# Side-chain replacements in a minibinder against a Clan AA aspartic protease

The starting design is a 73-residue minibinder that lays three strands against a Clan AA aspartic protease from the TACK group. The target sequence may represent a single domain.

Target: MGVRVKIKVNMLNKEIETIALANSGFETDTPQLLVPKNFLVLNEINLDNLGKPVIMEYDTAGGSIAMYVYPRSCRVRVVEPDTVSREVIVDLVISPIEREVVMSDALIEELGIILLSPRKGLWRFVNDPVDKIRESYKPTYW

Starting binder: MKLGEKETYEFIDEDGNDVTMTINAVEAIDAKTKEPWVAIFIYIKYKKTGKAEFHLVRMKLKTFNKLVKALNQ

A model of the two together, with the target as the first chain:
Amino acid sequence: MGVRVKIKVNMLNKEIETIALANSGFETDTPQLLVPKNFLVLNEINLDNLGKPVIMEYDTAGGSIAMYVYPRSCRVRVVEPDTVSREVIVDLVISPIEREVVMSDALIEELGIILLSPRKGLWRFVNDPVDKIRESYKPTYW
Amino acid sequence: MKLGEKETYEFIDEDGNDVTMTINAVEAIDAKTKEPWVAIFIYIKYKKTGKAEFHLVRMKLKTFNKLVKALNQ
Repeated sequence: MGVRVKIKVNMLNKEIETIALANSGFETDTPQLLVPKNFLVLNEINLDNLGKPVIMEYDTAGGSIAMYVYPRSCRVRVVEPDTVSREVIVDLVISPIEREVVMSDALIEELGIILLSPRKGLWRFVNDPVDKIRESYKPTYW
Repeated sequence: MKLGEKETYEFIDEDGNDVTMTINAVEAIDAKTKEPWVAIFIYIKYKKTGKAEFHLVRMKLKTFNKLVKALNQ
């Protein structure tokens, strides 16, 4: 169980607010945001202007699956009532099986997120006071 | 028609549903091998229920070109 945070995803004149899972076990070389197929459908996201996708294989519990990746195609920031994170350019990854929006370990780090207790849903920003505790949001499923 | 252009079709399916299907075929590249592929996105919308489906199909560019040549014979 991971920490869930509110993010704004900016892509081609569209800004979408959603809850994303900070999954430190989703290891990537570059910041990646994994989105469910239904996220694209329900938010009416037009993939035509994101450039050419690349095909990348990802290991899952059920085996290796191929996903479409749009490199450096959107921008993500964390939104909290008192502050916002820096904006991070991410690869958009389309998952045929996942139901949550998921942040890779590289994205978590670039957004300045420290996971304090994934079991309890506790986290803070890197630049927060050391004793600051922020709480996870409830999951959003697509 | 070219790669990257969407085509939209409306029809009644075998179960009697009024369906809109949008198909888009675009170039893709395997990140590891750099081999060219065609990524085919199929968006299906059922007008009565508002239900939607999104299907992702891919094939190597060479396979796609063979299919196109076969259809044009």

Binder strand 2 pairs backbone to backbone with the target around Pro53 and Ile55, while strands 3 and 4 cover target Lys37, Val41, Leu47 and Tyr68. All structures and effects here come from comparing computed predictions, and none is measured.

Each variant is made from and compared with the incumbent, the best design so far. Residues belong to the binder unless marked as the target's.

## The paired strand and the neighboring sheet

Q: Ile29 packs against target Val54 and Ala31 against target Met56, and both bond to the target's backbone. What do Ile29→Glu and Ala31→Leu do together?

A: The calculation disfavors them. No reliable pose emerges, so contacts cannot show which replacement is responsible.

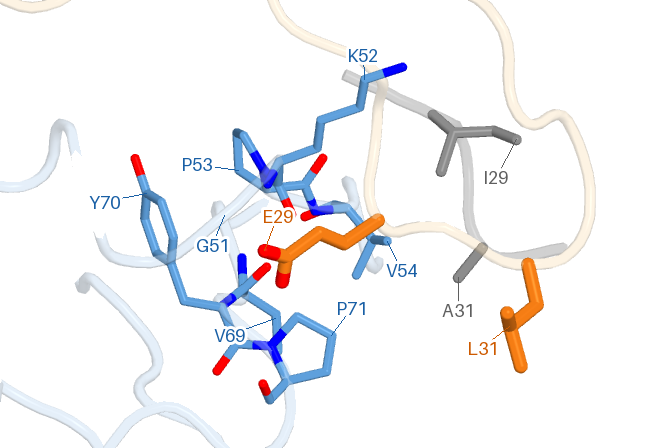
Ile29→Glu and Ala31→Leu overlaid on the incumbent's pose near target Pro53 and Val54, with old side chains gray, new ones orange and target residues blue. Each close-up shows one of several predicted models, with close polar atoms joined by dashes; the description keeps to bonds found in a majority of the models.

Q: Phe54 lies against Lys37 and Val41 of a target helix. How does Phe54→Leu fare?

A: It is expected to enhance affinity greatly and becomes the incumbent. Leu54 keeps the backbone hydrogen bond to target Lys37 and the packing with target Val41. A smaller aliphatic side chain probably fits beside the helix more easily than a ring.

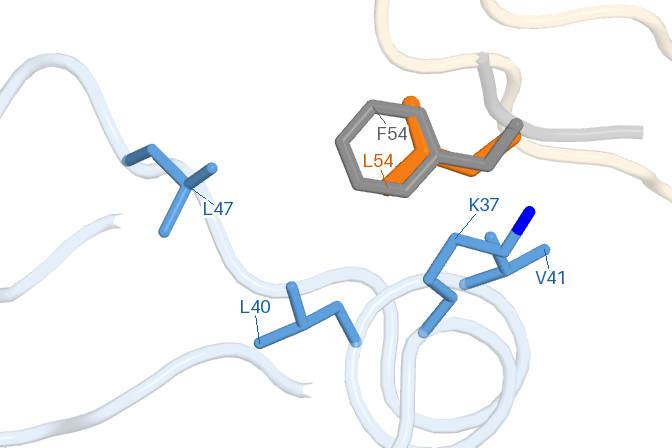
Phe54→Leu beside target Lys37, Leu40, Val41 and Leu47.

Q: Trp37, on strand 3, rests on target Ile55. What follows from Trp37→Phe?

A: The predicted effect is strongly negative, and the binder's placement becomes uncertain. Perhaps the shorter, rigid ring cannot reach target Ile55 at a suitable angle.

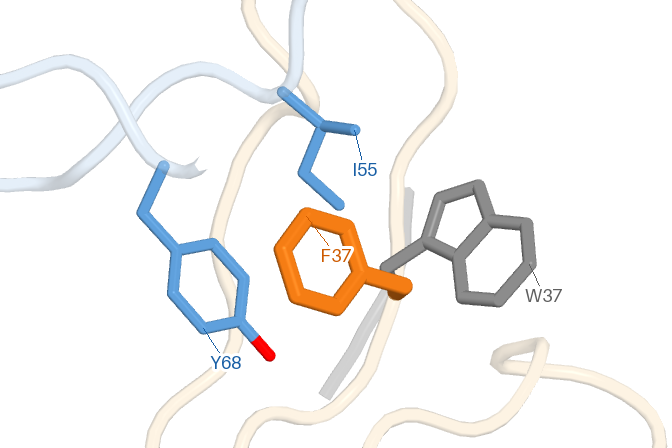
Trp37→Phe overlaid on the incumbent's pose near target Ile55 and Tyr68.

Q: Ala31 shares a backbone hydrogen bond with target Ile55, and Ala52 grazes target Val41. What about Ala31→Ser with Ala52→Met?

A: Predicted affinity is essentially unchanged, so the incumbent stays. Ser31 adds a hydrogen bond to the backbone of target Ile55, and Met52 packs against target Val41. The costs of desolvating a hydroxyl and ordering a flexible chain may offset these gains.

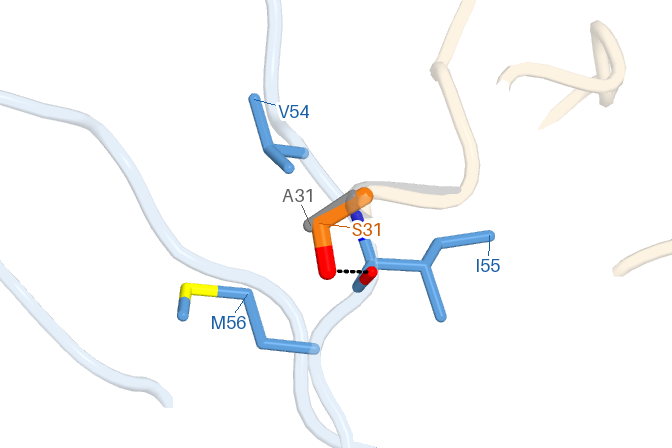
Ala31→Ser beside target Val54, Ile55 and Met56.

## Around target Tyr68 and Pro53

Q: Leu56, on strand 4, sits against target Lys37 and Tyr68. What does Leu56→Arg do?

A: It is expected to reduce affinity sharply, and no dependable pose results. Arginine probably suffers from bringing positive charge into a nonpolar contact beside a lysine.

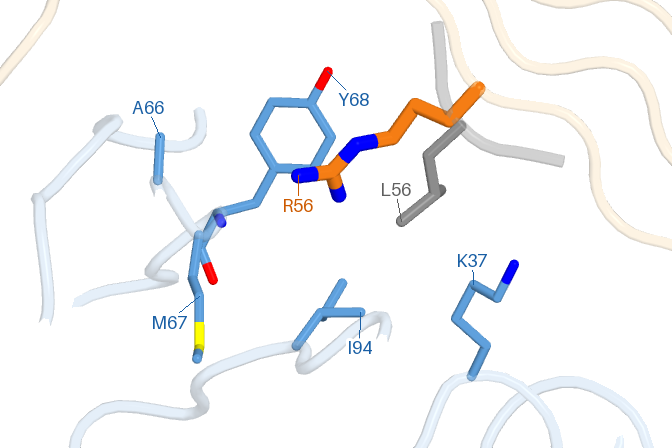
Leu56→Arg overlaid on the incumbent's pose near target Lys37 and Tyr68.

Q: Ala28 nestles against target Pro53 and Ile55, and Leu56 against target Lys37 and Tyr68. How do Ala28→Tyr and Leu56→Tyr fare together?

A: This variant is expected to be a weaker binder. It docks differently, with Tyr28 on target Ile97 and Tyr56 on target Pro96, suggesting that the original arrangement cannot accommodate both rings.

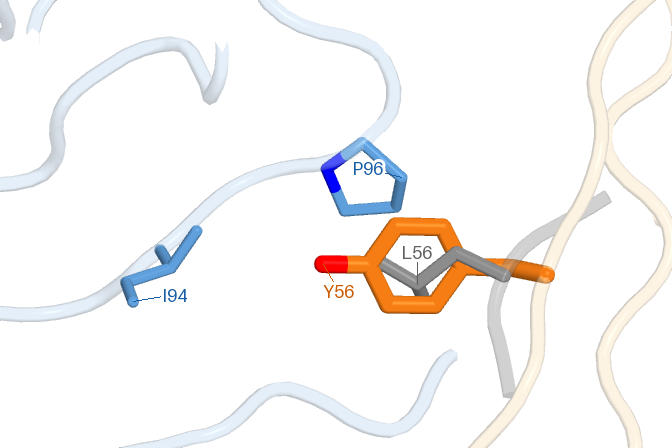
Leu56→Tyr near target Ile94 and Pro96, with the old binder overlaid on the new pose.

Q: What happens with Leu56→Tyr alone, at the same contact with target Lys37 and Tyr68?

A: The calculation strongly disfavors it and finds no convincing pose. Tyrosine here is harmful by itself, plausibly through its bulk.

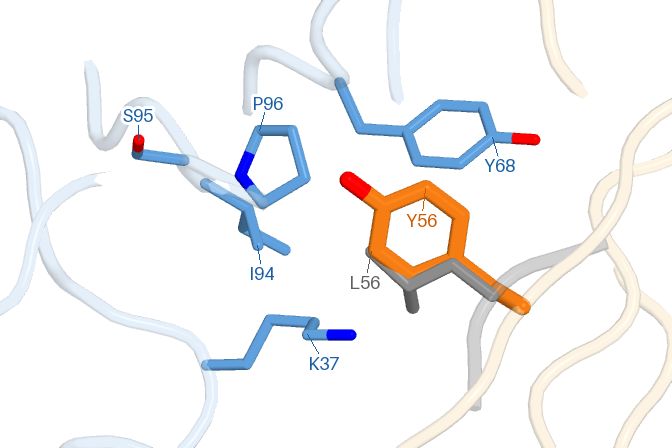
Leu56→Tyr with target Lys37, Tyr68, Ile94 and Pro96.

Q: Ala28 meets target Pro53 and Ile55, while Phe41 spans target Leu47 and Tyr68. What is the effect of Ala28→Leu with Phe41→Met?

A: A much weaker binder is expected, with no settled placement. Crowding at position 28 or loss of the ring at 41 could each be responsible.

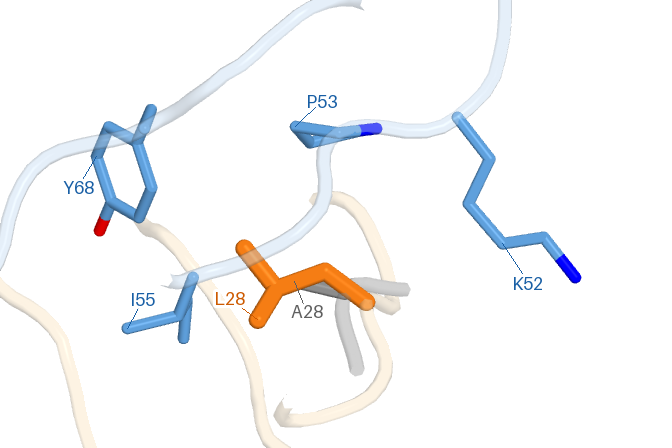
Ala28→Leu overlaid on the incumbent's pose near target Pro53 and Ile55.

## Target Lys52 and the sheet face

Q: Glu27 forms a salt bridge with target Lys52, and Arg58 leans on target Tyr68. What do Glu27→Arg and Arg58→Phe bring?

A: Their predicted effect is strongly negative, and the pose is unresolved. Repulsion between Arg27 and target Lys52 is plausible, though Phe58 may contribute.

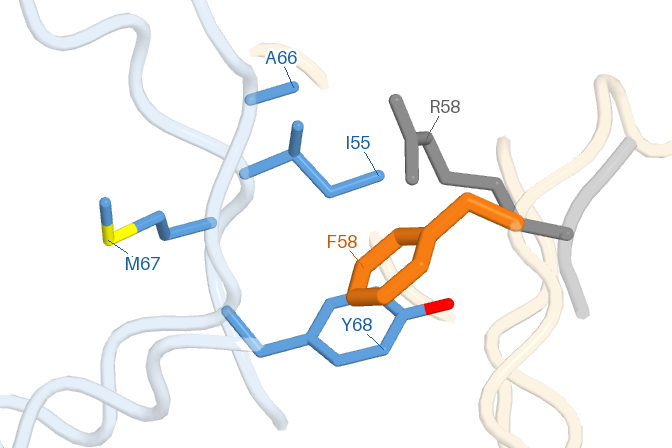
Arg58→Phe overlaid on the incumbent's pose near target Ile55 and Tyr68.

Q: Ile29 touches target Val54 and pairs with the backbone of target Pro53 and Ile55, while Val57 bonds through its backbone to target Tyr68. How does Ile29→Glu with Val57→Met compare?

A: It is favored by the calculation, and both replacements carry forward. Glu29 forms a salt bridge with target Lys52 and, of the old contacts, keeps the bond to target Ile55. Met57 retains its backbone bond, and Ala31 now packs against target Val54 and Met56. The charge pairing may help, but neither replacement is isolated, and Glu29 was disfavored alongside Leu31.

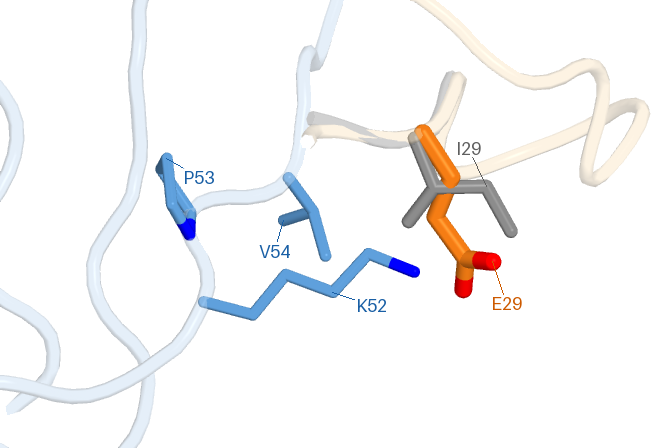
Ile29→Glu beside target Lys52, Pro53 and Val54.

Q: Glu27 now only brushes target Lys52 and Pro53, while Leu56 still meets target Lys37 and Tyr68. What of Glu27→Gln with Leu56→Tyr?

A: The pair is expected to reduce affinity greatly. Gln27 remains peripheral, and Tyr56 adds contacts with target Ile94 and Pro96. Given its earlier result alone, tyrosine is the likelier cause: touching more residues need not mean fitting better.

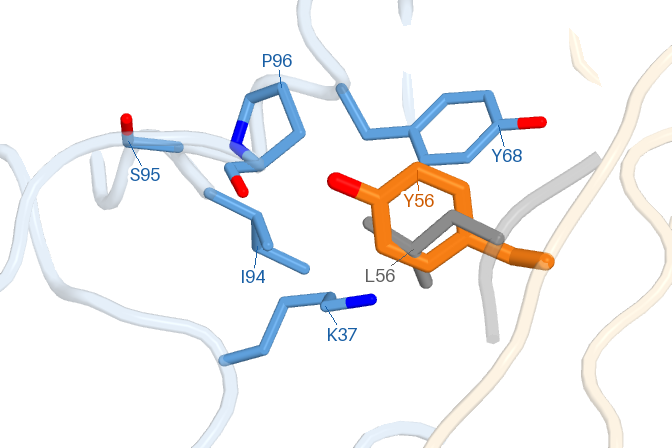
Leu56→Tyr among target Lys37, Tyr68, Ile94 and Pro96.

Q: Phe41 covers target Leu47 and Tyr68, and Leu54 contacts target Val41 and Lys37. What results from Phe41→Val with Leu54→Phe?

A: This variant is strongly disfavored by the calculation. Val41 no longer reaches target Tyr68. Phe54 spreads over target Lys37, Leu40, Val41 and Leu47 but loses its backbone hydrogen bond, while Leu56 gains target Ile94. Both losses may matter, consistent with the earlier preference for Leu54.

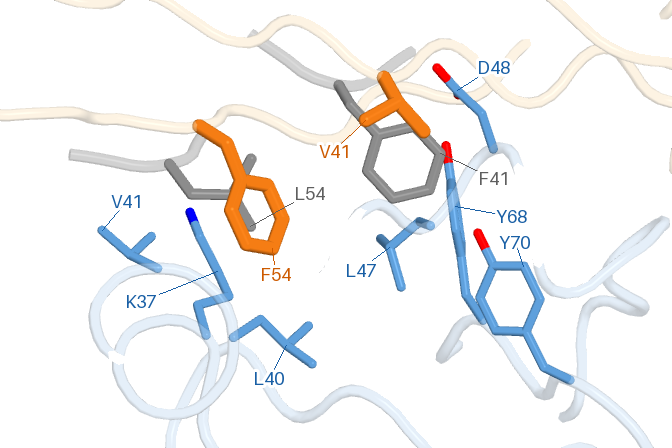
Leu54→Phe and Phe41→Val near target Lys37, Val41, Leu47 and Tyr68.

## Strand 2 and the charged rim

Q: Glu27 skims target Lys52 and Pro53, and Ala31 tucks against target Val54 and Met56. How do Glu27→Asp and Ala31→Glu fare?

A: Predicted affinity falls steeply, and no trustworthy pose remains. Glu31 may force charge against nonpolar side chains, although shortening residue 27 could also count.

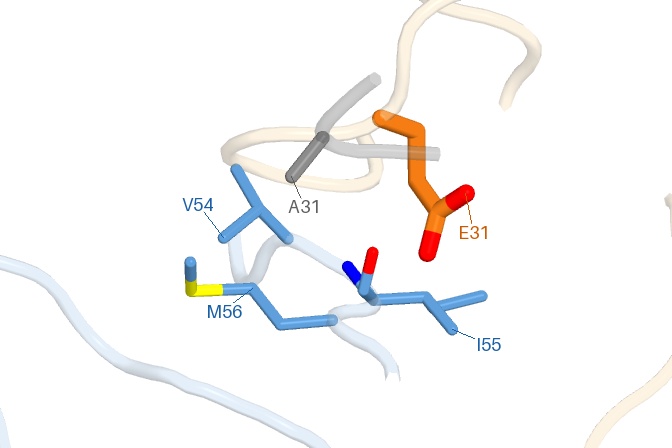
Ala31→Glu overlaid on the incumbent's pose near target Val54, Ile55 and Met56.

Q: Ala28 contacts target Pro53 and Ile55, and Glu29 pairs with target Lys52. What do Ala28→Asp and Glu29→Val do?

A: They are expected to give a far weaker binder, which cannot be placed reliably. Burying a carboxylate at position 28 and removing the salt bridge at 29 are both plausible penalties.

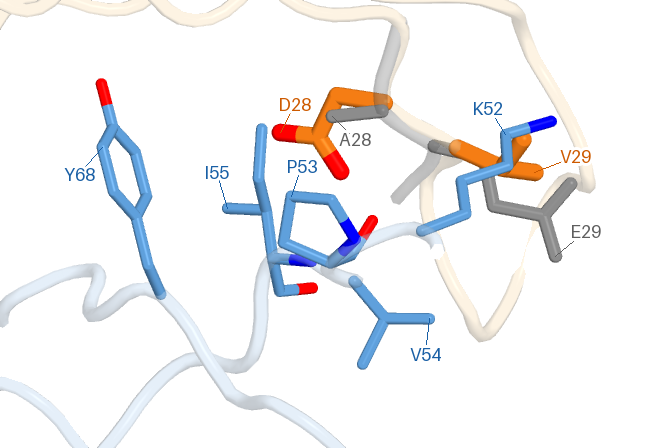
Ala28→Asp and Glu29→Val overlaid on the incumbent's pose near target Lys52, Pro53 and Ile55.

Q: Glu27 lies at the fringe of target Lys52 and Pro53. What does Glu27→Trp do alone?

A: The predicted effect is negative, although Trp27 packs against target Lys52. An acid near that lysine may be worth more than the added surface.

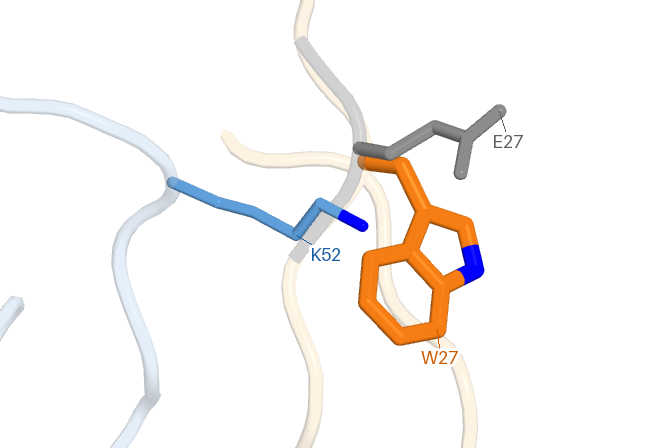
Glu27→Trp beside target Lys52.

Q: Lys6, in a loop, forms a salt bridge with target Asp48, and Glu27 lies near target Lys52. What follows from Lys6→Gln with Glu27→Thr?

A: The calculation heavily disfavors the pair and yields no clear pose. Both replacements remove a charge complementary to the target, which may explain the result.

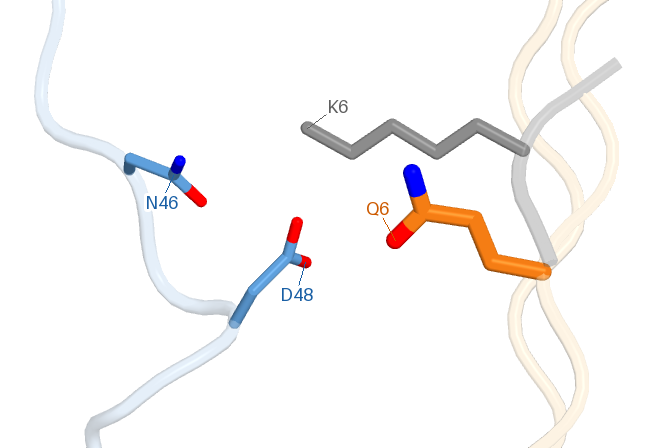
Lys6→Gln overlaid on the incumbent's pose near target Asn46 and Asp48.

## Strands 3 and 4

Q: Ala52 just reaches target Val41, and Leu56 presses on target Lys37 and Tyr68. How does Ala52→Ser with Leu56→Ile compare?

A: It is expected to reduce affinity. Both positions keep the same partners, so the contacts do not explain the decline.

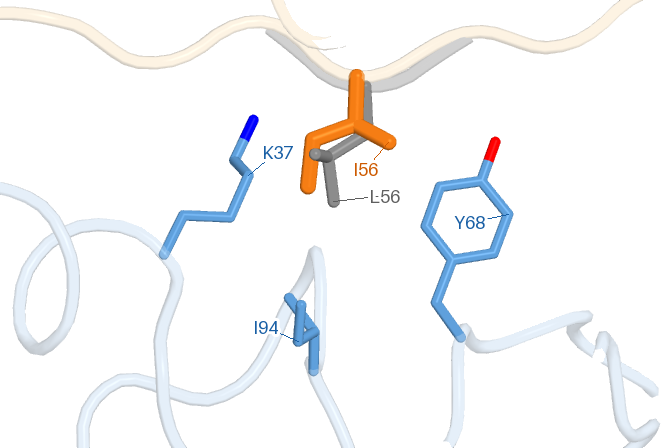
Leu56→Ile beside target Lys37, Tyr68 and Ile94.

Q: Trp37 touches target Ile55, and Arg58 lies against target Ile55 and Tyr68. What is the effect of Trp37→Met with Arg58→Pro?

A: The predicted effect is positive, and this variant becomes the incumbent. Both positions keep their partners, although Asn24 loses its hydrogen bond to target Asp48 and Leu56 its contact with target Lys37. Flexible methionine and compact proline may fit better around target Ile55, but the contacts leave this open, and neither can be credited alone.

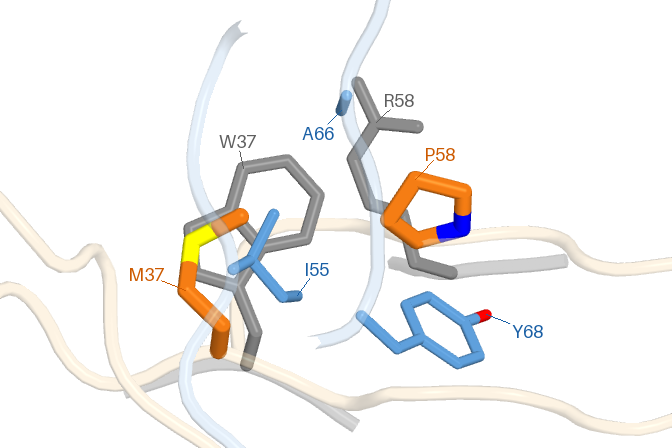
Arg58→Pro and Trp37→Met near target Ile55, Ala66 and Tyr68.

## The whole interface

The best design overall carries Ile29→Glu, Trp37→Met, Phe54→Leu, Val57→Met and Arg58→Pro. It is expected to be a much stronger binder than the start, and its interface is predicted with confidence.

Final binder: MKLGEKETYEFIDEDGNDVTMTINAVEAEDAKTKEPMVAIFIYIKYKKTGKAELHLMPMKLKTFNKLVKALNQ

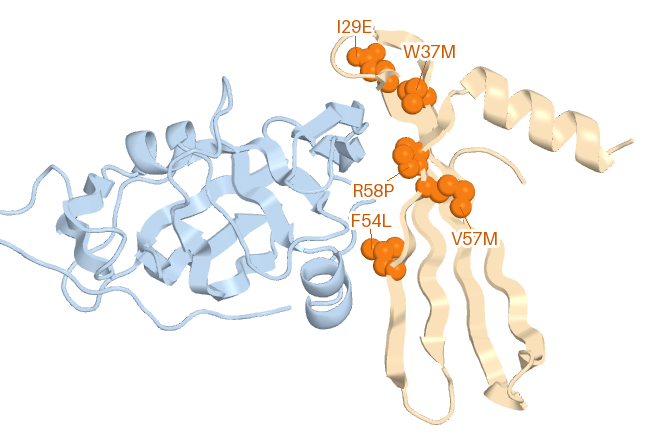
The final complex, with the target pale blue, the binder pale orange and side chains that differ from the start as orange spheres.

The predictions favor a binder that pairs with the backbone of target Ile55 through positions 29 and 31, with small side chains at 28 and 31. Beside that strand, they favor a nonpolar face: Phe41 over target Leu47 and Tyr68, Leu54 against the target helix, and Leu56 on target Tyr68. Met37 and Pro58 are favored as a pair around target Ile55.

At the rim, they favor complementary charges, with Lys6 facing target Asp48 and Glu27 facing target Lys52. Glu29 is favored together with Met57, though in the final model it is Glu27 that holds the salt bridge.

The clearest things to avoid, by these predictions, are phenylalanine at 37 or 54, tyrosine or arginine at 56, and tryptophan at 27. Paired replacements also argue, less directly, against bulk or negative charge at 28 and 31, removing the ring at 41, and neutralizing or reversing the rim charges.